# Shaping a minibinder for a VapC toxin

A tryptophan, with its broad indole ring, is the most distinctive residue of this site on a bacterial VapC family toxin from a type II toxin-antitoxin system. Around it lies a largely helical surface where nonpolar side chains mix with charged ones. The binder is an 89-residue miniprotein that meets this surface with its second and third helices and ends in an acidic tail.

Target sequence: MRFLLDTHTLLWYDTAKALLSARVLALVRNRSHEVYVSSITAWELAIKWKLGRLPSARNLLEEYHSSLQVYGFLELPFSSVHALQASRYDQEHKDPFDRALAAQAQVEQLTLLSKDEVFDRFGVSRLW

Starting binder: MDVAEILEEVAKEVMELYKDFDDEEREIAQEDAMEEAERLIRRMRKEGYSPDEIREYVKDYIKRKYDSYKEIKEYFEEDEDEDEDEEEQ

Modelled complex:
């Protein structure tokens, strides 16, 4: 199976694994699955950390590429195709990072691993 | 350099930091912290850091991991909407 992590799922896996659902933890640990992390997630973490809004991201940012390698996660670059798809969603008080992740999941046909039910409105597959 | 000695010091700290967590949560958190500490120690040793540099960085990193864990629990148990409201205006 092919999954995309949202930013919170990556942070919880890196810092506080017990906060993941048992289903999500099992799916992410199964090395037969392809688990993607968007390059936009790195940017979201860095911006929120710099603004003081997510101090918990410090360790993940310091060890970002090493952690993804150890976890067996694949980085998914954010492209203009993804950006143009993200611009087509109805925008009503939605985080631009959420729109970018939804677009990547839709274009790349990935199942999003996210607790946030707002993603169901973008027409993407979501598990938790 | 004695990787085992550093690991023992870190294990004592990890046991203390998470001691008040519920049993299942504590076990997962302690195991995860120790796995990461061991990986960091081995990588830093391979990269040529001194034992004192390794001890200082890894103990600080593990303390930050614990602080972040508590922050994440409090943040996501209360309300995630506060951060999103600031982006919508």

All structures and binding changes here are computed predictions, with nothing measured at the bench. Each trial makes one or more substitutions in the reference, meaning the best design so far, and is compared with it.

## Helix 3 and the acidic tail

Trial 1 is S68→I, in helix 3, and it ranks far lower than the starting design. The binder's serine rests against target S56, whereas the isoleucine variant cannot be placed on the target with confidence. A plausible reading is that the helix lies too close to the target here to admit a larger, β-branched side chain.

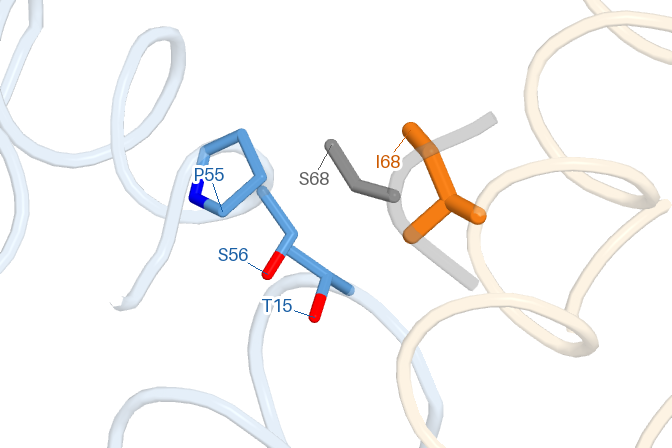
S68→I near target T15, P55 and S56, with the old side chain in gray, the new one in orange and target residues in blue. Dashes in these pictures mark polar contacts in a single prediction; the text follows the consensus of the predictions, so the two can differ.

Trial 2 makes K65→R, one turn earlier in the same helix. The calculation strongly disfavors it. The binder's lysine donates a hydrogen bond to the backbone of target D14, and with arginine there is no dependable model of the complex. Since both residues are positive, charge alone seems insufficient: the wide, flat guanidinium group may not fit where a compact amine does.

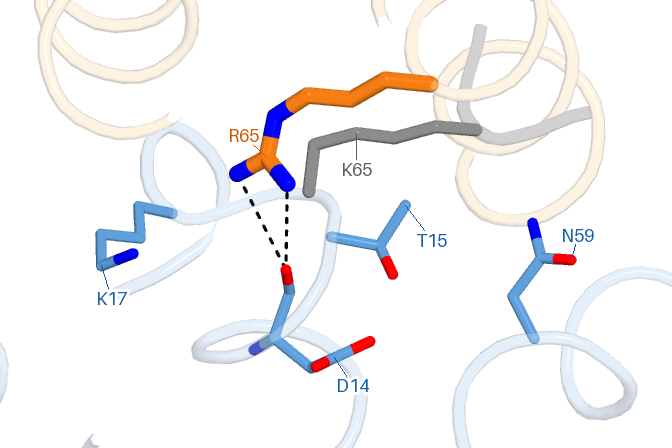
K65→R with target D14, T15, K17 and N59.

In trial 3, E82→P leaves the ranking about where it was. Position 82 sits in the binder's tail, past the end of helix 3, and neither residue keeps a lasting contact with the target. Proline restricts the backbone, but that probably matters little in a loop away from the interface. The starting design remains the reference.

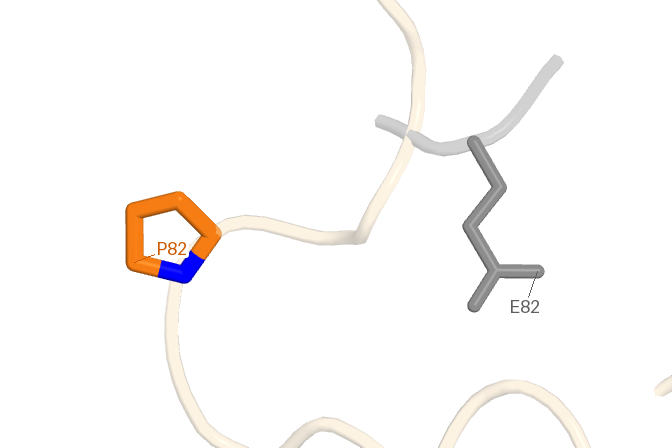
E82→P, with the old binder overlaid on the new pose and no target residue near enough to draw.

## Around target K17 and E62, and the binder's C-terminal end

Trial 4 combines D32→W + E80→T, and the predicted effect is negative. In helix 2, the binder's D32 forms a salt bridge with target K17. Tryptophan gives up that pairing and spreads over target Y13, D14, T15, K17 and Y71. Position 80, late in helix 3, has no steady contact before or after. The wider coverage may fail to repay the lost charge pair, but the two substitutions are not separated, so either could be responsible.

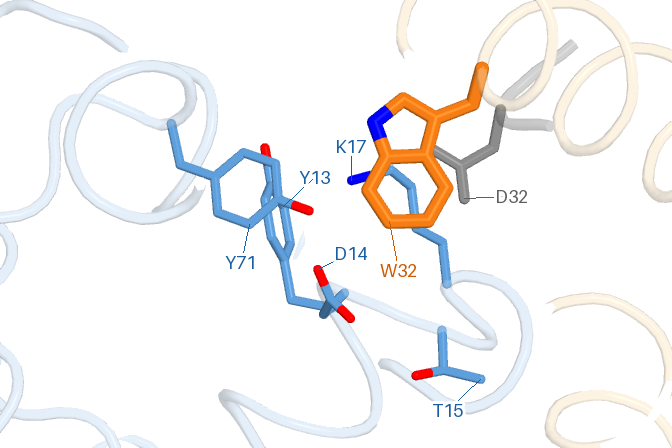
D32→W among target Y13, D14, T15, K17 and Y71.

Trial 5 tests E80→M alone, which ranks far lower. The binder's glutamate has no persistent partner on the target, yet the methionine variant loses a reliable binding pose. The contacts do not explain this. The result is also a reason not to pin the outcome of trial 4 on the tryptophan, since position 80 changes there too.

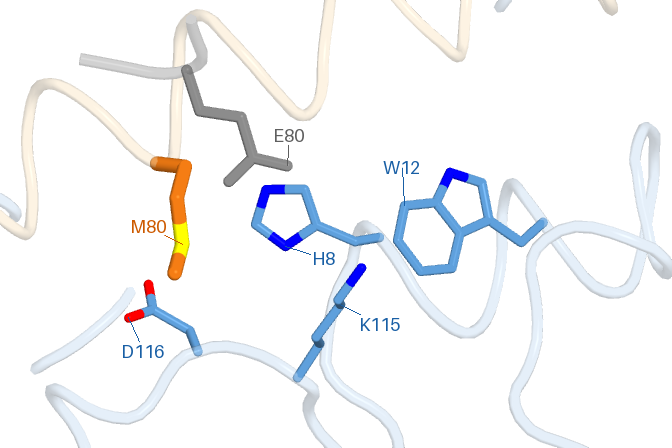
E80→M with target H8, W12, K115 and D116.

For Y57→L in trial 6, the predicted effect is strongly negative. The binder's Y57, in helix 3, hydrogen bonds to target E62 and E63. Leucine is shorter and has no donor to offer these acidic residues, and the position of the resulting binder is uncertain. The tyrosine's reach and hydroxyl group probably help anchor this end of the interface.

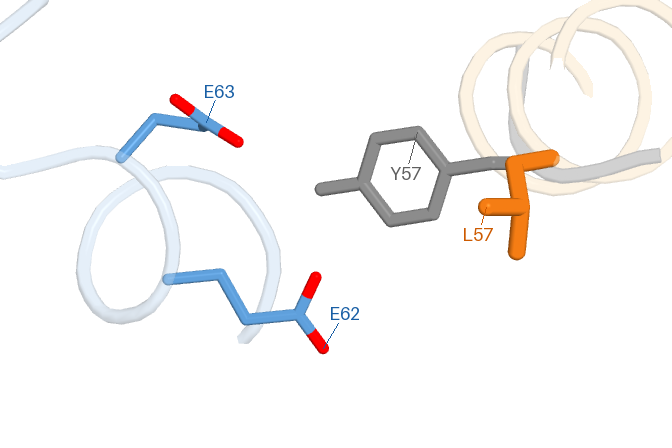
Y57→L beside target E62 and E63, with the variant overlaid on the earlier design's pose.

Trial 7 reverses a charge with E88→K, and the calculation is essentially indifferent. Near the tip of the binder's tail, the glutamate only grazes target D95, and the lysine only grazes target E117. Opposite charges can attract, but such a glancing encounter on a loop appears to add little. The reference is still the starting design.

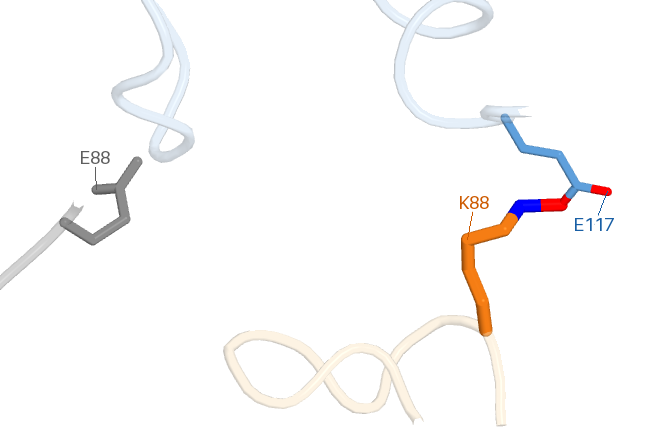
E88→K near target E117, with the old binder overlaid on the new pose.

## The surface around target D14, A18 and W12

Trial 8 makes I28→D + E36→Q, both in helix 2, and ranks far higher. The binder's I28 lies against target A18, a contact that aspartate nearly gives up. At position 36, the original glutamate sits close to target D14, putting like charges together. Glutamine is about the same size but neutral, and its amide can both donate and accept hydrogen bonds. It bonds to the backbone of target D14 and to target Y71. The binder's K65 also gains a hydrogen bond to the backbone of target T15.

Trading repulsion for hydrogen bonds is an attractive explanation, although the gain belongs to the pair as tested. Both substitutions are carried forward in the new reference.

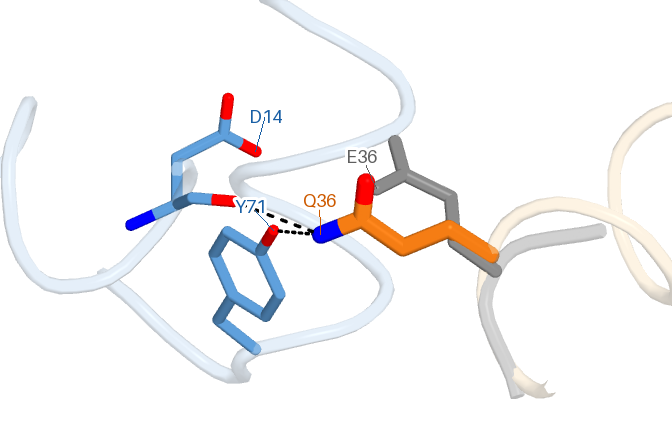
E36→Q with target D14 and Y71.

Trial 9 applies S68→I to this new reference, and it is heavily disfavored by the calculation. The binder's serine still sits against target S56, and isoleucine again leaves the binding pose unresolved. The changes in helix 2 do not appear to make extra room under helix 3.

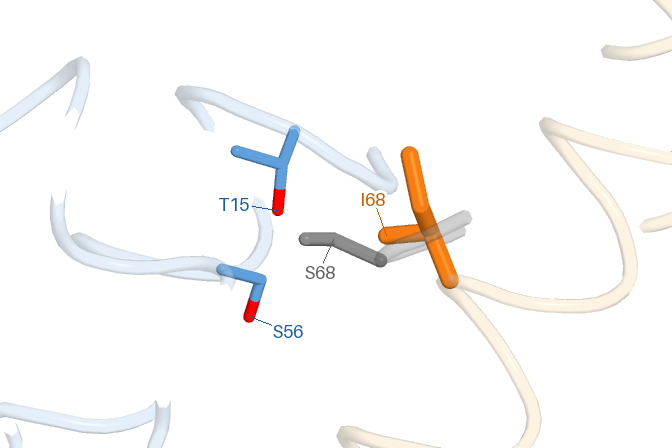
S68→I next to target T15 and S56.

With D28→L in trial 10, the ranking hardly moves. The binder's aspartate only brushes target A18, while leucine settles against target K17 and A18. Restoring nonpolar contact brings no clear benefit, so position 28 seems to be a tolerant edge of the interface. That fits a larger role for Q36 in trial 8, though E36→Q has not been tested alone. The reference keeps D28.

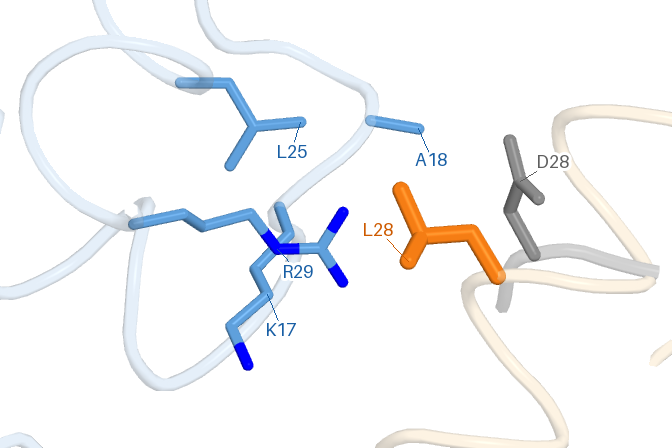
D28→L with target K17, A18, L25 and R29.

Trial 11, E71→M + F76→H in helix 3, ranks lower. In the reference, the binder's E71 skims target P55 and S56, while its F76 lies against target W12, L19 and the side of K115. Methionine makes a fuller contact with target P55, but histidine retains only target W12, and the binder shifts on the surface. A smaller, more polar ring may cover this nonpolar patch less well. The methionine or the shift could also contribute, and neither substitution is kept.

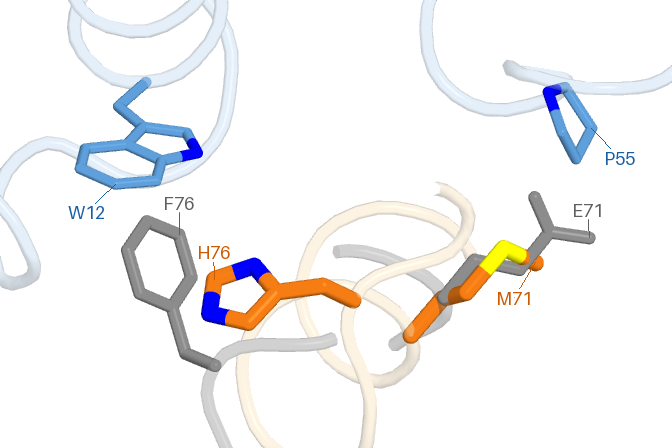
E71→M + F76→H near target P55 and W12, with the old binder overlaid on the new pose.

Trial 12 pairs D22→P + E86→D, for a roughly neutral predicted effect. Position 22 is in the binder's loop before helix 2, and position 86 is in its tail. Neither engages the target consistently in either design, which probably explains why stiffening one loop and shortening an acidic side chain in the other makes so little difference. The reference stays the same.

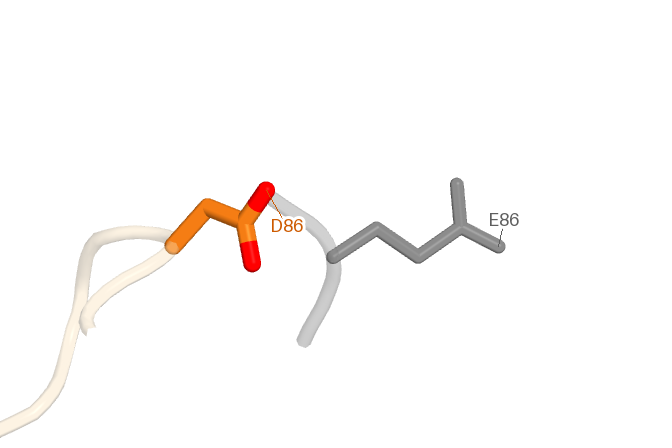
E86→D, with the old binder overlaid on the new pose and no target residue within drawing range.

## The flank along target E63 and V70

In trial 13, the calculation strongly disfavors L40→Q + R43→M. These residues lie on successive turns of the binder's helix 2, where L40 leans on target E63 and R43 forms a salt bridge with it. The variant makes the nonpolar residue polar and removes the positive charge, and no trustworthy pose emerges. Target E63 may need both a hydrocarbon neighbor and a counter-charge, but this trial cannot show which loss matters more.

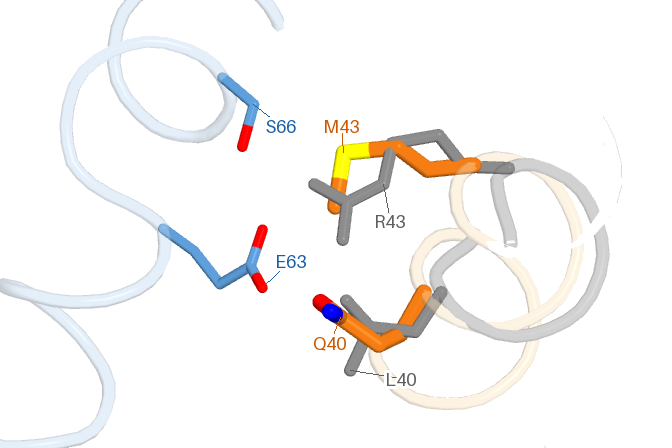
L40→Q + R43→M near target E63 and S66, with the variant overlaid on the earlier design's pose.

Trial 14 is L40→I, and its predicted effect is positive. Both binder residues lie against target E63, so the contacts alone do not account for the gain. Isoleucine keeps leucine's size and nonpolar character while branching closer to the backbone, which may give a better fit against the glutamate or within the binder itself. I40 joins D28 and Q36 in the reference.

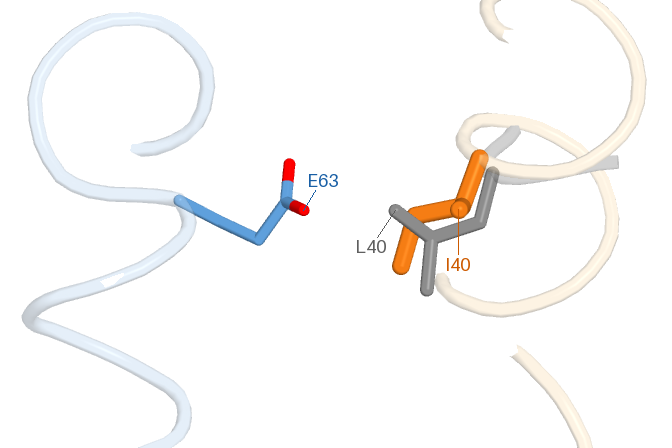
L40→I against target E63.

Trial 15 introduces E35→D + R39→Y in helix 2 and ranks much lower. The binder's E35 has no regular contact, and its aspartate replacement only just reaches target V70. Its R39 rests on target V70, while tyrosine extends that contact to target S66 and Q69.

The binder also moves. Its D28 gains a salt bridge with target R29, its Q36 a hydrogen bond to target S67, and its R43 a hydrogen bond to target S66. In exchange, Q36 loses the backbone of target D14, K65 loses the backbone of target T15, and binder Y69 leaves target L19. The new contacts seem a poor trade for the old ones, though either substitution could drive the movement. Both are dropped.

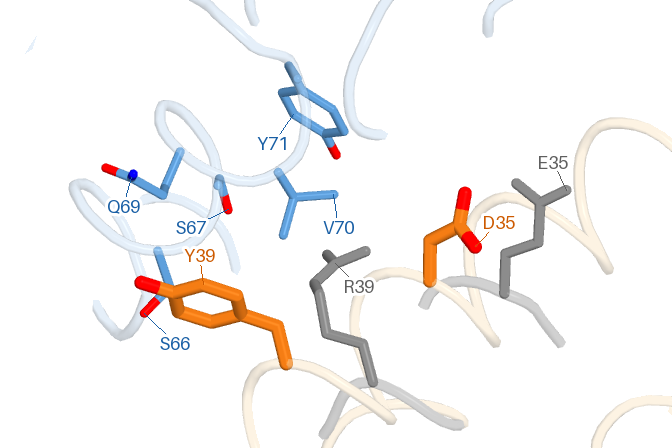
E35→D + R39→Y with target S66, S67, Q69, V70 and Y71.

## From the tail back along helix 3

For E84→S in trial 16, the calculation shows no clear preference. Neither residue at this position in the binder's tail holds a contact with the target. Removing one charge from so acidic a stretch appears to be of little consequence, and the reference keeps its glutamate.

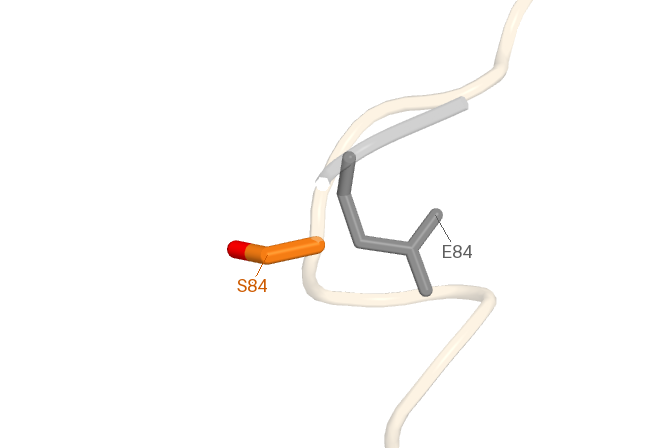
E84→S, with no target residue close enough to be shown.

Trial 17 makes S68→I in the reference that now carries I40, and the predicted effect is large and negative. As before, a binder whose serine fits against target S56 gives way to one with no well-defined pose. The same result in three backgrounds supports a local problem with isoleucine, most likely crowding.

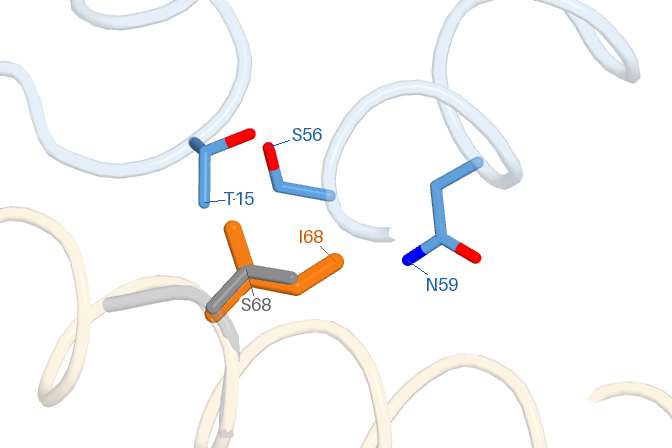
S68→I with target T15, S56 and N59.

Trial 18, D79→G + E86→D, ranks about level with the reference. The binder's D79, near the end of helix 3, forms a salt bridge with target K115, which glycine cannot maintain. Position 86 stays clear of the target, as in trial 12. The bridge therefore seems dispensable, perhaps because water competes well for charges at the rim of an interface. The reference is unchanged.

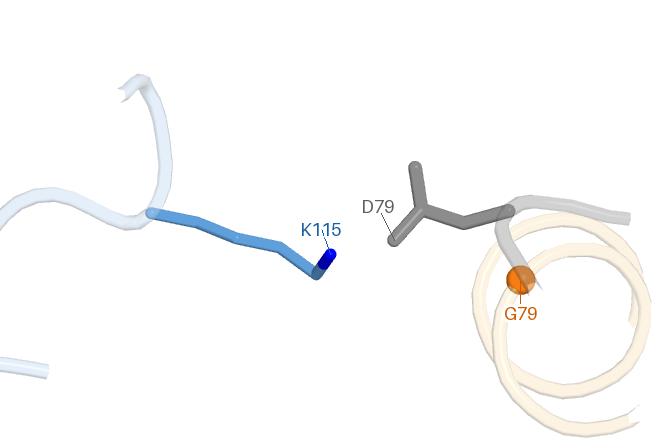
D79→G near target K115.

## The whole interface

The best design is the one from trial 14, carrying I28→D + E36→Q + L40→I. It ranks far higher than the start, and its interface is predicted with confidence.

Final binder: MDVAEILEEVAKEVMELYKDFDDEEREDAQEDAMEQAERIIRRMRKEGYSPDEIREYVKDYIKRKYDSYKEIKEYFEEDEDEDEDEEEQ

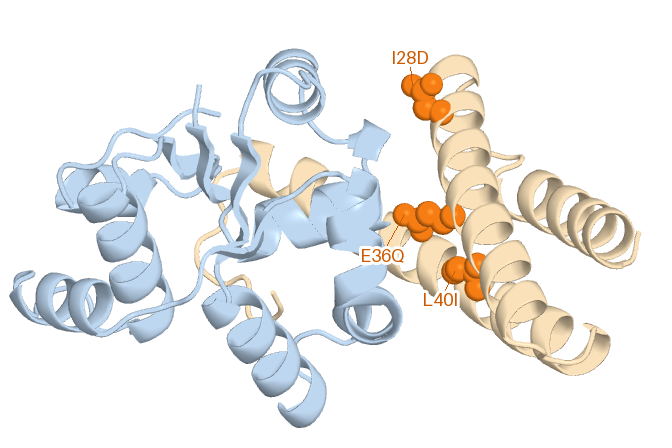
The final complex, with the target in pale blue, the binder in pale orange and the side chains that differ from the start as orange spheres.

The predictions favor a binder that meets the backbone of target D14 and T15 with well-placed hydrogen bond donors. That means lysine rather than arginine at binder position 65, and a neutral amide at 36, which also reaches target Y71. An acidic side chain beside target D14 looks best avoided. Around target E62 and E63, the favored arrangement has tyrosine at binder position 57, a positive residue at 43 and a nonpolar one at 40, with isoleucine ahead of leucine. Binder Y61 and R64 add contacts around target N59, but their importance is untested.

The patch at target W12 and L19 is covered in the model by binder Y69, I72, Y75 and F76, and keeping a nonpolar aromatic ring at 76 looks prudent. Binder position 68, against target S56, appears to need a small residue such as serine. Binder D32, R39 and E80 are also worth retaining, with the cautions that the first two change only in pairs and the sensitivity at 80 is unexplained. Binder positions 22, 28 and 79 and the tested tail positions allow more freedom. Overall, the predictions favor matched charges, close fit and backbone hydrogen bonds, and give no reward for larger side chains that merely touch more of the target.